User: How can a helical minibinder cover exposed hydrophobic side chains on a target helix while accommodating the charged residues around them? The target is a TIGR02646 family protein from Betaproteobacteria.

Target sequence: MRHVVKKAEPQALRDWKSSNQQSPQNLNYSNLPSDVRNQVRAALLNEQGHLCAYTLRRIRSITDCHIEHIRPQNTNPELDLDYANMAACFPKDGGDKSSGYGAPIKGGQGISLNENFISPHEASTNNRFLYNSKGEVSASDHDVAALGTINILQLCHKQLVELRRTAIEAHGLTIQRSTTRKSKKLKSAAEARRFAREVLQPDSNGQLEPFCVVLAQVALKYADNEEARARRIRSQ

Starting binder: MSEDERELERLRKQIREAINNILAYADMAEPYAKLMLQDGDYEYYGEAILLLYGKIVGYAKELRRALREYRRVRRRYRRRRGR

Folding the sequences together gives this model.
């Protein structure tokens, strides 16, 4: 997961709430018009660099995500129109919910999210999920909320691990150097450190690279290993 | 629920998983394909896109196997119910 900095509520949502102020029975999420929902999705994707808030998978368009309530509507009805509680997540409304990870598995469990879940809107989020070169996720043994989040969202799911590992390999960040072609695609230590800084920034289209935080962490470890290896070779 | 019904549901899950993974790797591959067409940097992006398409091909083979088995079990299930 990546920390998502919340921006101001979209004007379309604010205007819709204001237009229903004298009819408060209409002020619930199920009554939100589709054009307002689409403007909320667009704003959320812009905040998120067009990545799913939970999985860091690519979301291509406003029609390829749903509005996720971080605190569930059924246990937090006072937050159902609160933009600060909203994120864009995979899959789309009416899409396939059977992946076994991410937003669908959270919603299907009916689990209370008190102290056992880290919101992507919390500033500490970037430093609480640890990724390795195999694409595996972990947290400190004492970080109950990070461990709980991994379990609730199934961030350890084998399909998601494989996606992260493949992204690491595609960027030339594989630590093992056993194949004849990896040396042509591998980054230098300096290139990997630059990549770790740049991958956390949106591109000219406002898009982040899929699994950007995973790639940044792995790139820094890769750079450290390449520097250590180079020092060892020089000392022979 | 019968054994055949359980097997059909298991196969539907396998089919959906294969399709979802094909789409996920395609989403990762698209930026590399665009950069190759735009910039002509074939060596770096070429290796990355071939890796990602290798994953897509693997899941397409899994999908084909699951679809064949789904059709077989579905025919067996229909025979036992109607014939």
């Amino acid at each position: 997961m990546r920390h998502v900095v919340k921006k101001a509520e979209p004007q379309a949502l604010r205007d819709w709430k204001s237009s229903n102020q004298q009819s408060p029975q209409n002020l619930n999420y199920s009554n939100l018009p589709s054009d307002v929902r689409n403007q909320v999705r667009a704003a959320l994707l812009n905040e998120q660099g067009h990545l799913c808030a939970y999985t860091l998978r690519r979301i291509r368009s406003i029609t390829d995500c749903h509005i996720e309530h971080i605190r569930p509507q059924n246990t937090n009805p006072e937050l159902d129109l609160d933009y600060a509680n909203m994120a864009a997540c995979f899959p789309k409304d009416g899409g396939d919910k059977s992946s076994g990870y991410g937003a669908p598995i959270k919603g299907g469990q009916g689990i209370s999210l008190n102290e056992n879940f880290i919101s992507p809107h919390e500033a500490s989020t970037n430093n609480r999920f640890l990724y390795n070169s195999k694409g595996e996720v972990s947290a400190s043994d004492h970080d109950v909320a990070a461990l709980g989040t991994i379990n609730i969202l199934q961030l350890c799911h084998k399909q998601l691990v494989e996606l992260r590992r493949t992204a690491i390999e595609a960027h030339g960040l594989t630590i093992q150097r056993s194949t004849t072609r990896k040396s042509k695609k591998l980054k230098s230590a300096a290139e990997a450190r630059r990549f770790a800084r740049e991958v956390l920034q949106p591109d000219s289209n406002g898009q982040l690279e899929p699994f950007c935080v995973v790639l940044a962490q792995v790139a820094l470890k890769y750079a450290d290993n390449e520097e250590a290896r180079a020092r060892r070779i020089r000392s022979q | 629920m019968s054994e055949d019904e359980r097997e059909l549901e298991r196969l539907r899950k396998q089919i959906r998983e294969a399709i979802n993974n094909i789409l996920a790797y395609a989403d990762m591959a698209e930026p590399y394909a665009k950069l190759m067409l735009q910039d002509g940097d074939y060596e770096y992006y070429g290796e990355a896109i071939l890796l990602l398409y290798g994953k897509i091909v693997g899941y397409a083979k899994e999908l084909r196997r699951a679809l064949r088995e789904y059709r077989r079990v579905r025919r067996r299930y229909r025979r036992r119910r109607g014939r």

Reply: It needs to match shape and polarity together. All structures and binding outcomes here are computed, not measured. Each variant edits the running best binder, initially your starting sequence.

User: What about p.Tyr25Leu with p.Lys55Pro? Tyr25 rests against target Leu163 and Thr166. Lys55 pairs with target Glu162, touches Thr166 and lies near Arg165.

Reply: This variant is predicted to bind much worse, with no reliable placement on the target. Proline probably disrupts the binder's second helix, though the smaller leucine may also contribute.

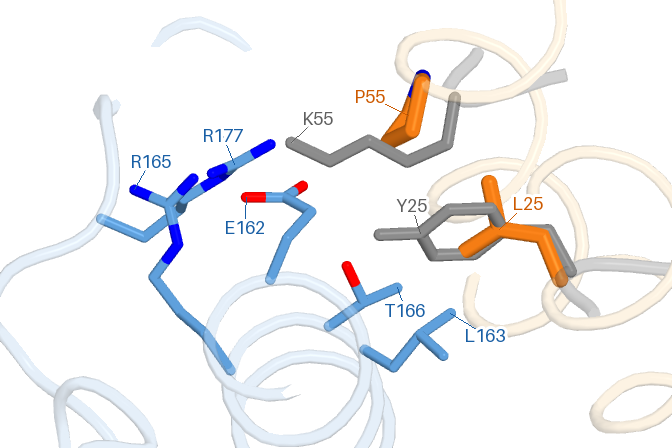
Edits p.Tyr25Leu and p.Lys55Pro, old side chains gray and new ones orange, with target Glu162, Leu163, Arg165 and Thr166 in blue. Here and below, any dashes link polar atoms that lie close in one sampled model; the description keeps to bonds found in a majority of the models.

User: And p.Leu51Met? This second-helix leucine contacts target Thr166, Glu169 and Ala170.

Reply: It is predicted to weaken binding. Methionine keeps the other contacts but loses target Thr166, suggesting that branched leucine fits better.

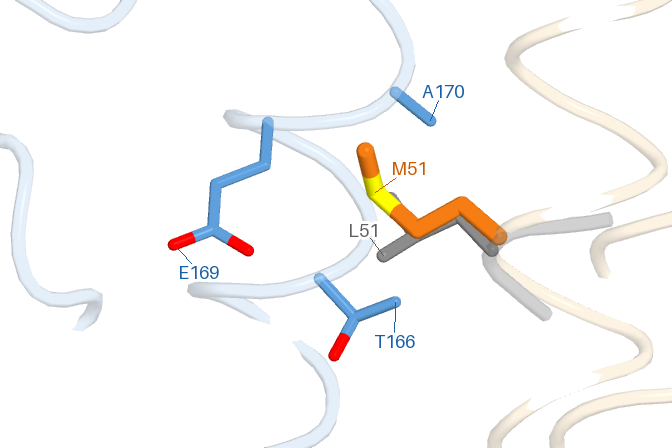
Edit p.Leu51Met beside target Thr166, Glu169 and Ala170.

User: What of p.Glu47Lys with p.Lys55Tyr, both in the second helix? Glu47 has no consistent partner, while Lys55 meets target Glu162 and Thr166.

Reply: Together they are predicted to weaken binding greatly. No dependable complex emerges. The bulky tyrosine may fit poorly, but neither edit is isolated.

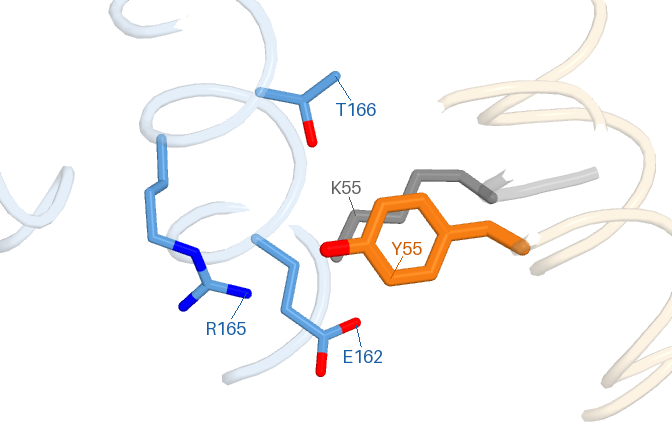
Edit p.Lys55Tyr near target Glu162, Arg165 and Thr166.

User: Suppose that same glutamate takes p.Glu47Arg, alongside p.Tyr59Leu? Tyr59, further along the helix, hydrogen-bonds to target Glu162.

Reply: The variant is predicted to bind far worse, and its placement is uncertain. Leucine cannot make that hydrogen bond, but there are no reliable contacts to establish the cause.

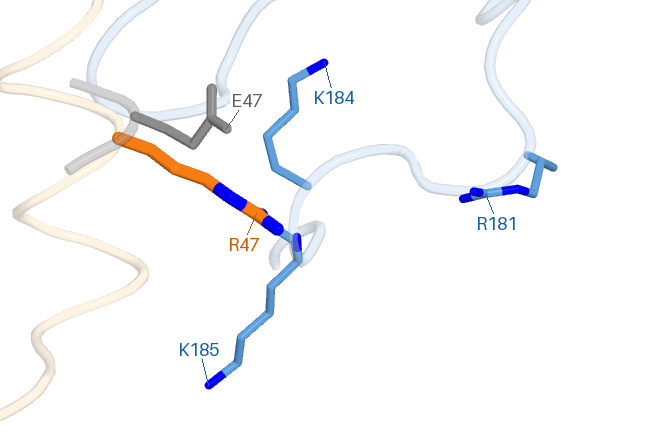
Edit p.Glu47Arg with target Arg181, Lys184 and Lys185.

User: What does p.Asp27Asn do? In the first helix, Asp27 lies against target Arg58 and forms a salt bridge with Arg60.

Reply: The edit is predicted to weaken binding. Asparagine still touches both arginines, and binder Tyr44 gains contact with target His171, but the salt bridge disappears. Since the side chains are similar in size, charge probably matters.

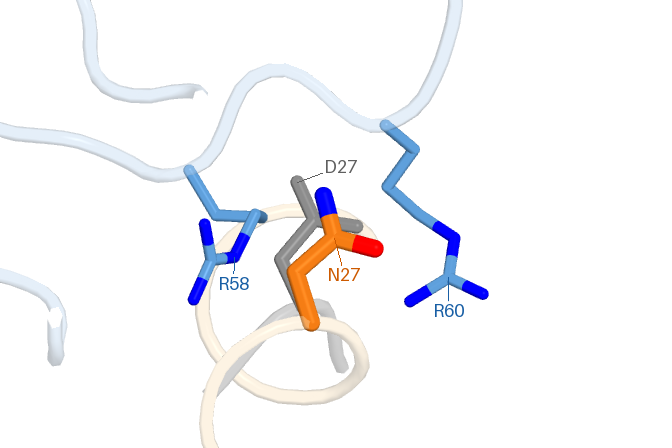
Edit p.Asp27Asn beside target Arg58 and Arg60.

User: How about p.Glu30Lys with p.Glu43Val? Glu30 also pairs with target Arg60, whereas Glu43 has no lasting contact.

Reply: This variant is predicted to bind worse. Neither new residue engages the target steadily, although binder Leu23 and Tyr44 pick up target Arg60 and His171, respectively. Reversing a charge near arginine is a plausible cause, though valine could contribute.

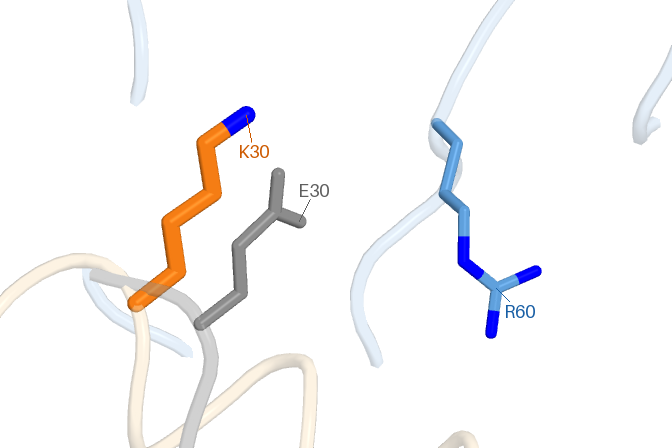
Edit p.Glu30Lys near target Arg60.

User: And p.Asn21Met? This first-helix asparagine only grazes target Gln159.

Reply: It is predicted to strengthen binding, and the variant becomes the running best. Methionine lies across target Gln159, Glu162 and Leu163, probably burying more surface with its longer, nonpolar side chain. Binder Tyr25 gains hydrogen bonds to target Glu162 and Thr166, while binder Lys55 loses its salt bridge.

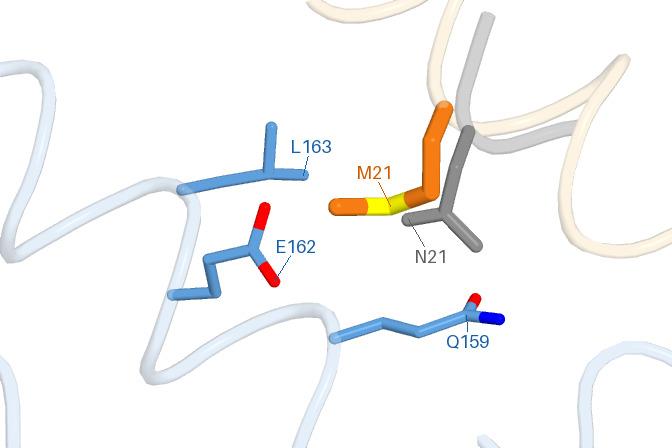
Edit p.Asn21Met with target Gln159, Glu162 and Leu163.

User: What happens with p.Arg16Gly? Arg16, earlier in that helix, now touches target Asp96 and hydrogen-bonds to Ser98.

Reply: Predicted binding is about the same, and the edit is not kept. Glycine only brushes target Asp96, so the arginine's contacts seem to add little.

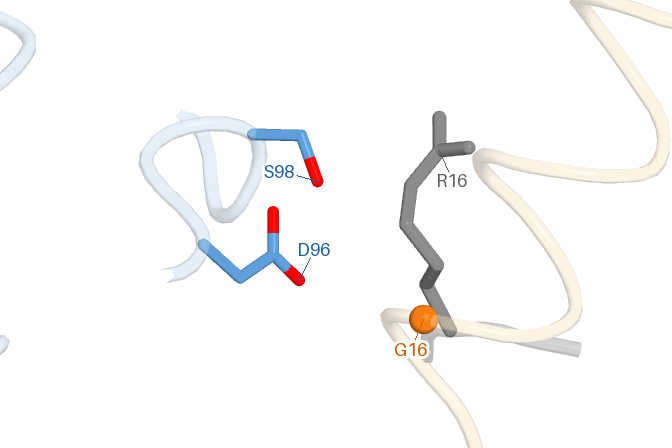
Edit p.Arg16Gly near target Asp96 and Ser98.

User: And p.Ala48Ser, where the binder's second helix meets target Ala170?

Reply: It is predicted to bind about as well, so alanine stays. Serine hydrogen-bonds to the backbone of target Ala170, perhaps just repaying the cost of taking its hydroxyl out of water.

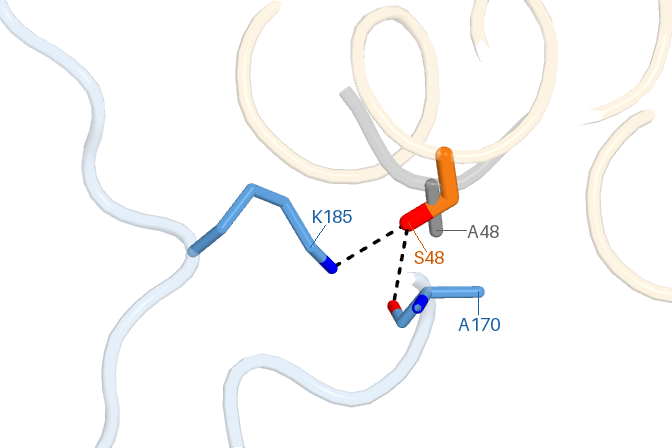
Edit p.Ala48Ser beside target Ala170 and Lys185.

User: What about p.Ala26Asn with p.Leu51Lys? Ala26 skims target Arg60, and Leu51 covers target Thr166, Glu169 and Ala170.

Reply: The combination is predicted to bind much worse. Asn26 has no stable partner, Lys51 retains only target Glu169, and binder Tyr44 loses its hydrogen bond to target Lys187. As with methionine, poorer packing at position 51 is a likely contributor.

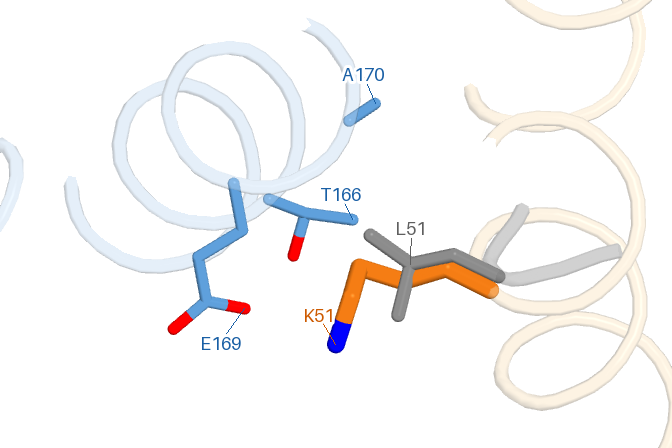
Edit p.Leu51Lys with target Thr166, Glu169 and Ala170.

User: How do p.Gln38Arg and p.Glu47Lys fare? First-helix Gln38 makes no regular contact, and Glu47 currently rests against target Lys185.

Reply: They are predicted to strengthen binding, and both join the running best. Arg38 finds no steady partner and Lys47 merely grazes target Ser183, so the contacts do not explain the gain.

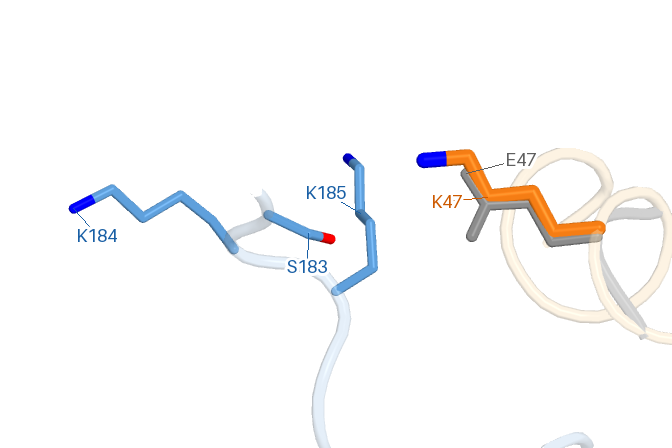
Edit p.Glu47Lys near target Ser183, Lys184 and Lys185.

User: And p.Asn20Leu with p.Tyr59Gln? First-helix Asn20 hydrogen-bonds to target Arg57, Tyr101 and Gln159, and binder Tyr59 to target Glu162.

Reply: Predicted binding hardly changes, and neither edit is kept. Leu20 lightly touches target Arg57, Asp96 and Ser99, while binder Gln59 disengages. Binder Tyr25 loses its hydrogen bond to target Thr166. Binder Lys55 regains its salt bridge to target Glu162, which may compensate despite the nearby positive charge of target Arg165.

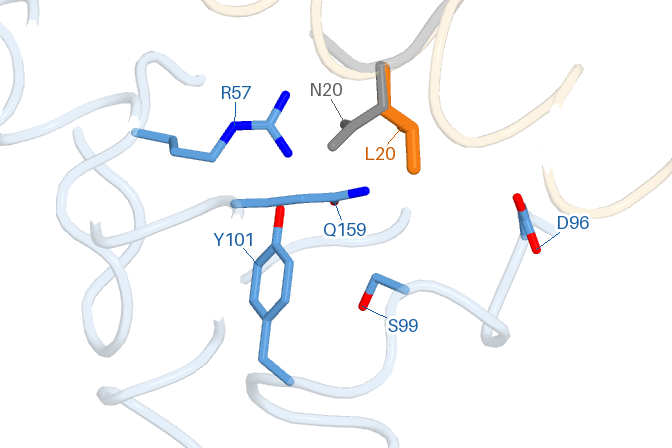
Edit p.Asn20Leu among target Arg57, Asp96, Ser99, Tyr101 and Gln159.

User: What of p.Glu17His? This first-helix glutamate leans on target Gln159.

Reply: The variant is predicted to bind worse. Histidine adds contact with target Ser99 and a hydrogen bond to Gln159, so the contacts leave the loss unexplained.

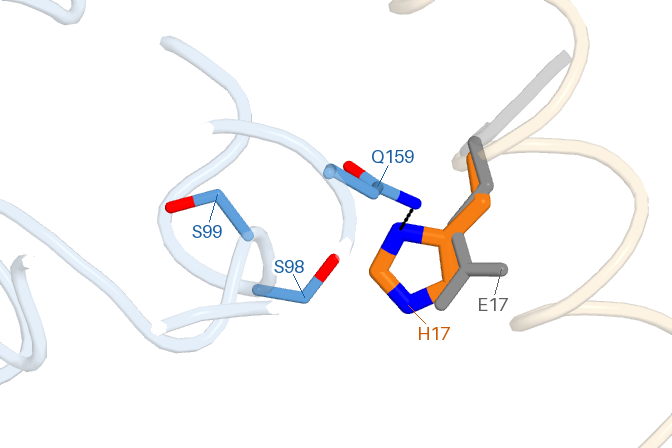
Edit p.Glu17His beside target Ser98, Ser99 and Gln159.

User: And p.Met21Arg with p.Lys34Asn, both in the first helix? Met21 spans target Gln159, Glu162 and Leu163, while binder Lys34 forms a salt bridge with target Asp203.

Reply: These edits are predicted to weaken binding sharply, leaving no trustworthy arrangement of the complex. A charge beside target Leu163 may be costly to bury, but the loss of the lysine could matter too.

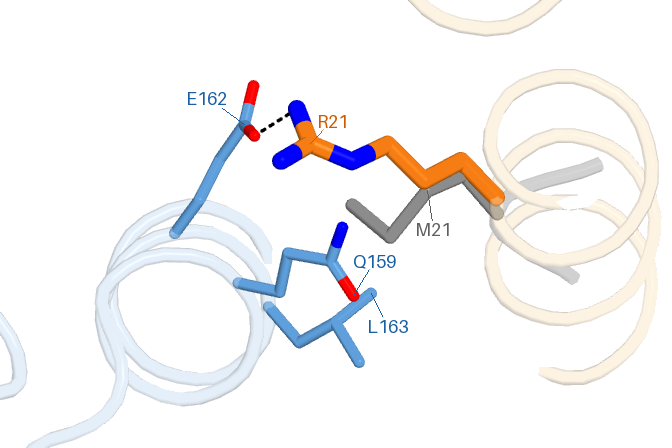
Edit p.Met21Arg with target Gln159, Glu162 and Leu163.

User: How about p.Glu17Gln with p.Pro31Val? Glu17 touches target Gln159, and Pro31, in the same binder helix, touches target Glu209.

Reply: This variant is predicted to bind better and is carried forward. Gln17 keeps its partner, while Val31 reaches both target Glu209 and Pro210. Binder Tyr32 gains contact with target Glu209, though binder Met28 loses target Leu163 and Phe211. Replacing proline may regularize the helix and extend packing, but either edit could be responsible.

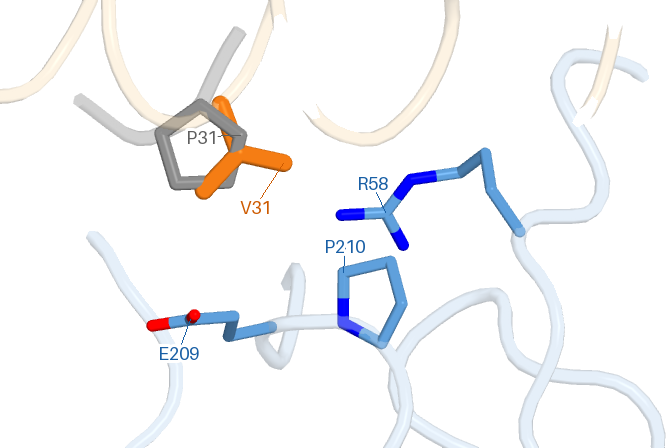
Edit p.Pro31Val near target Arg58, Glu209 and Pro210.

User: Which design is best overall?

Reply: That last variant, which is predicted to bind far better than the start. It carries p.Glu17Gln, p.Asn21Met, p.Pro31Val, p.Gln38Arg and p.Glu47Lys.

Final binder: MSEDERELERLRKQIRQAINMILAYADMAEVYAKLMLRDGDYEYYGKAILLLYGKIVGYAKELRRALREYRRVRRRYRRRRGR

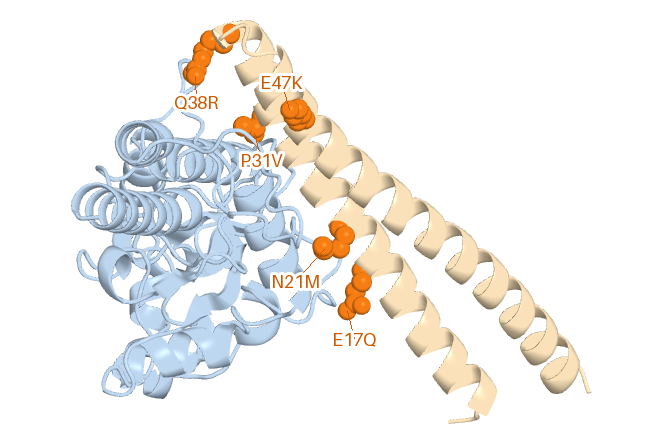
The final complex, target pale blue and binder pale orange, with side chains that differ from the start as orange spheres.

User: What does this target want from a binder?

Reply: The predictions favor nonpolar cover along the target helix, with binder Met21 over target Leu163 and binder Leu51 over target Thr166 and Ala170. They also favor negative charge facing target Arg60, from binder Asp27 and probably Glu30. Binder Tyr25, Tyr32 and Tyr44 combine packing with hydrogen bonds, though none is tested alone, while positions 16 and 48 tolerate glycine and serine, respectively.

They disfavor methionine at binder position 51, asparagine at 27 and histidine at 17. Paired edits suggest, less certainly, avoiding positive charge at 21, 30 and 51, and proline or tyrosine at 55.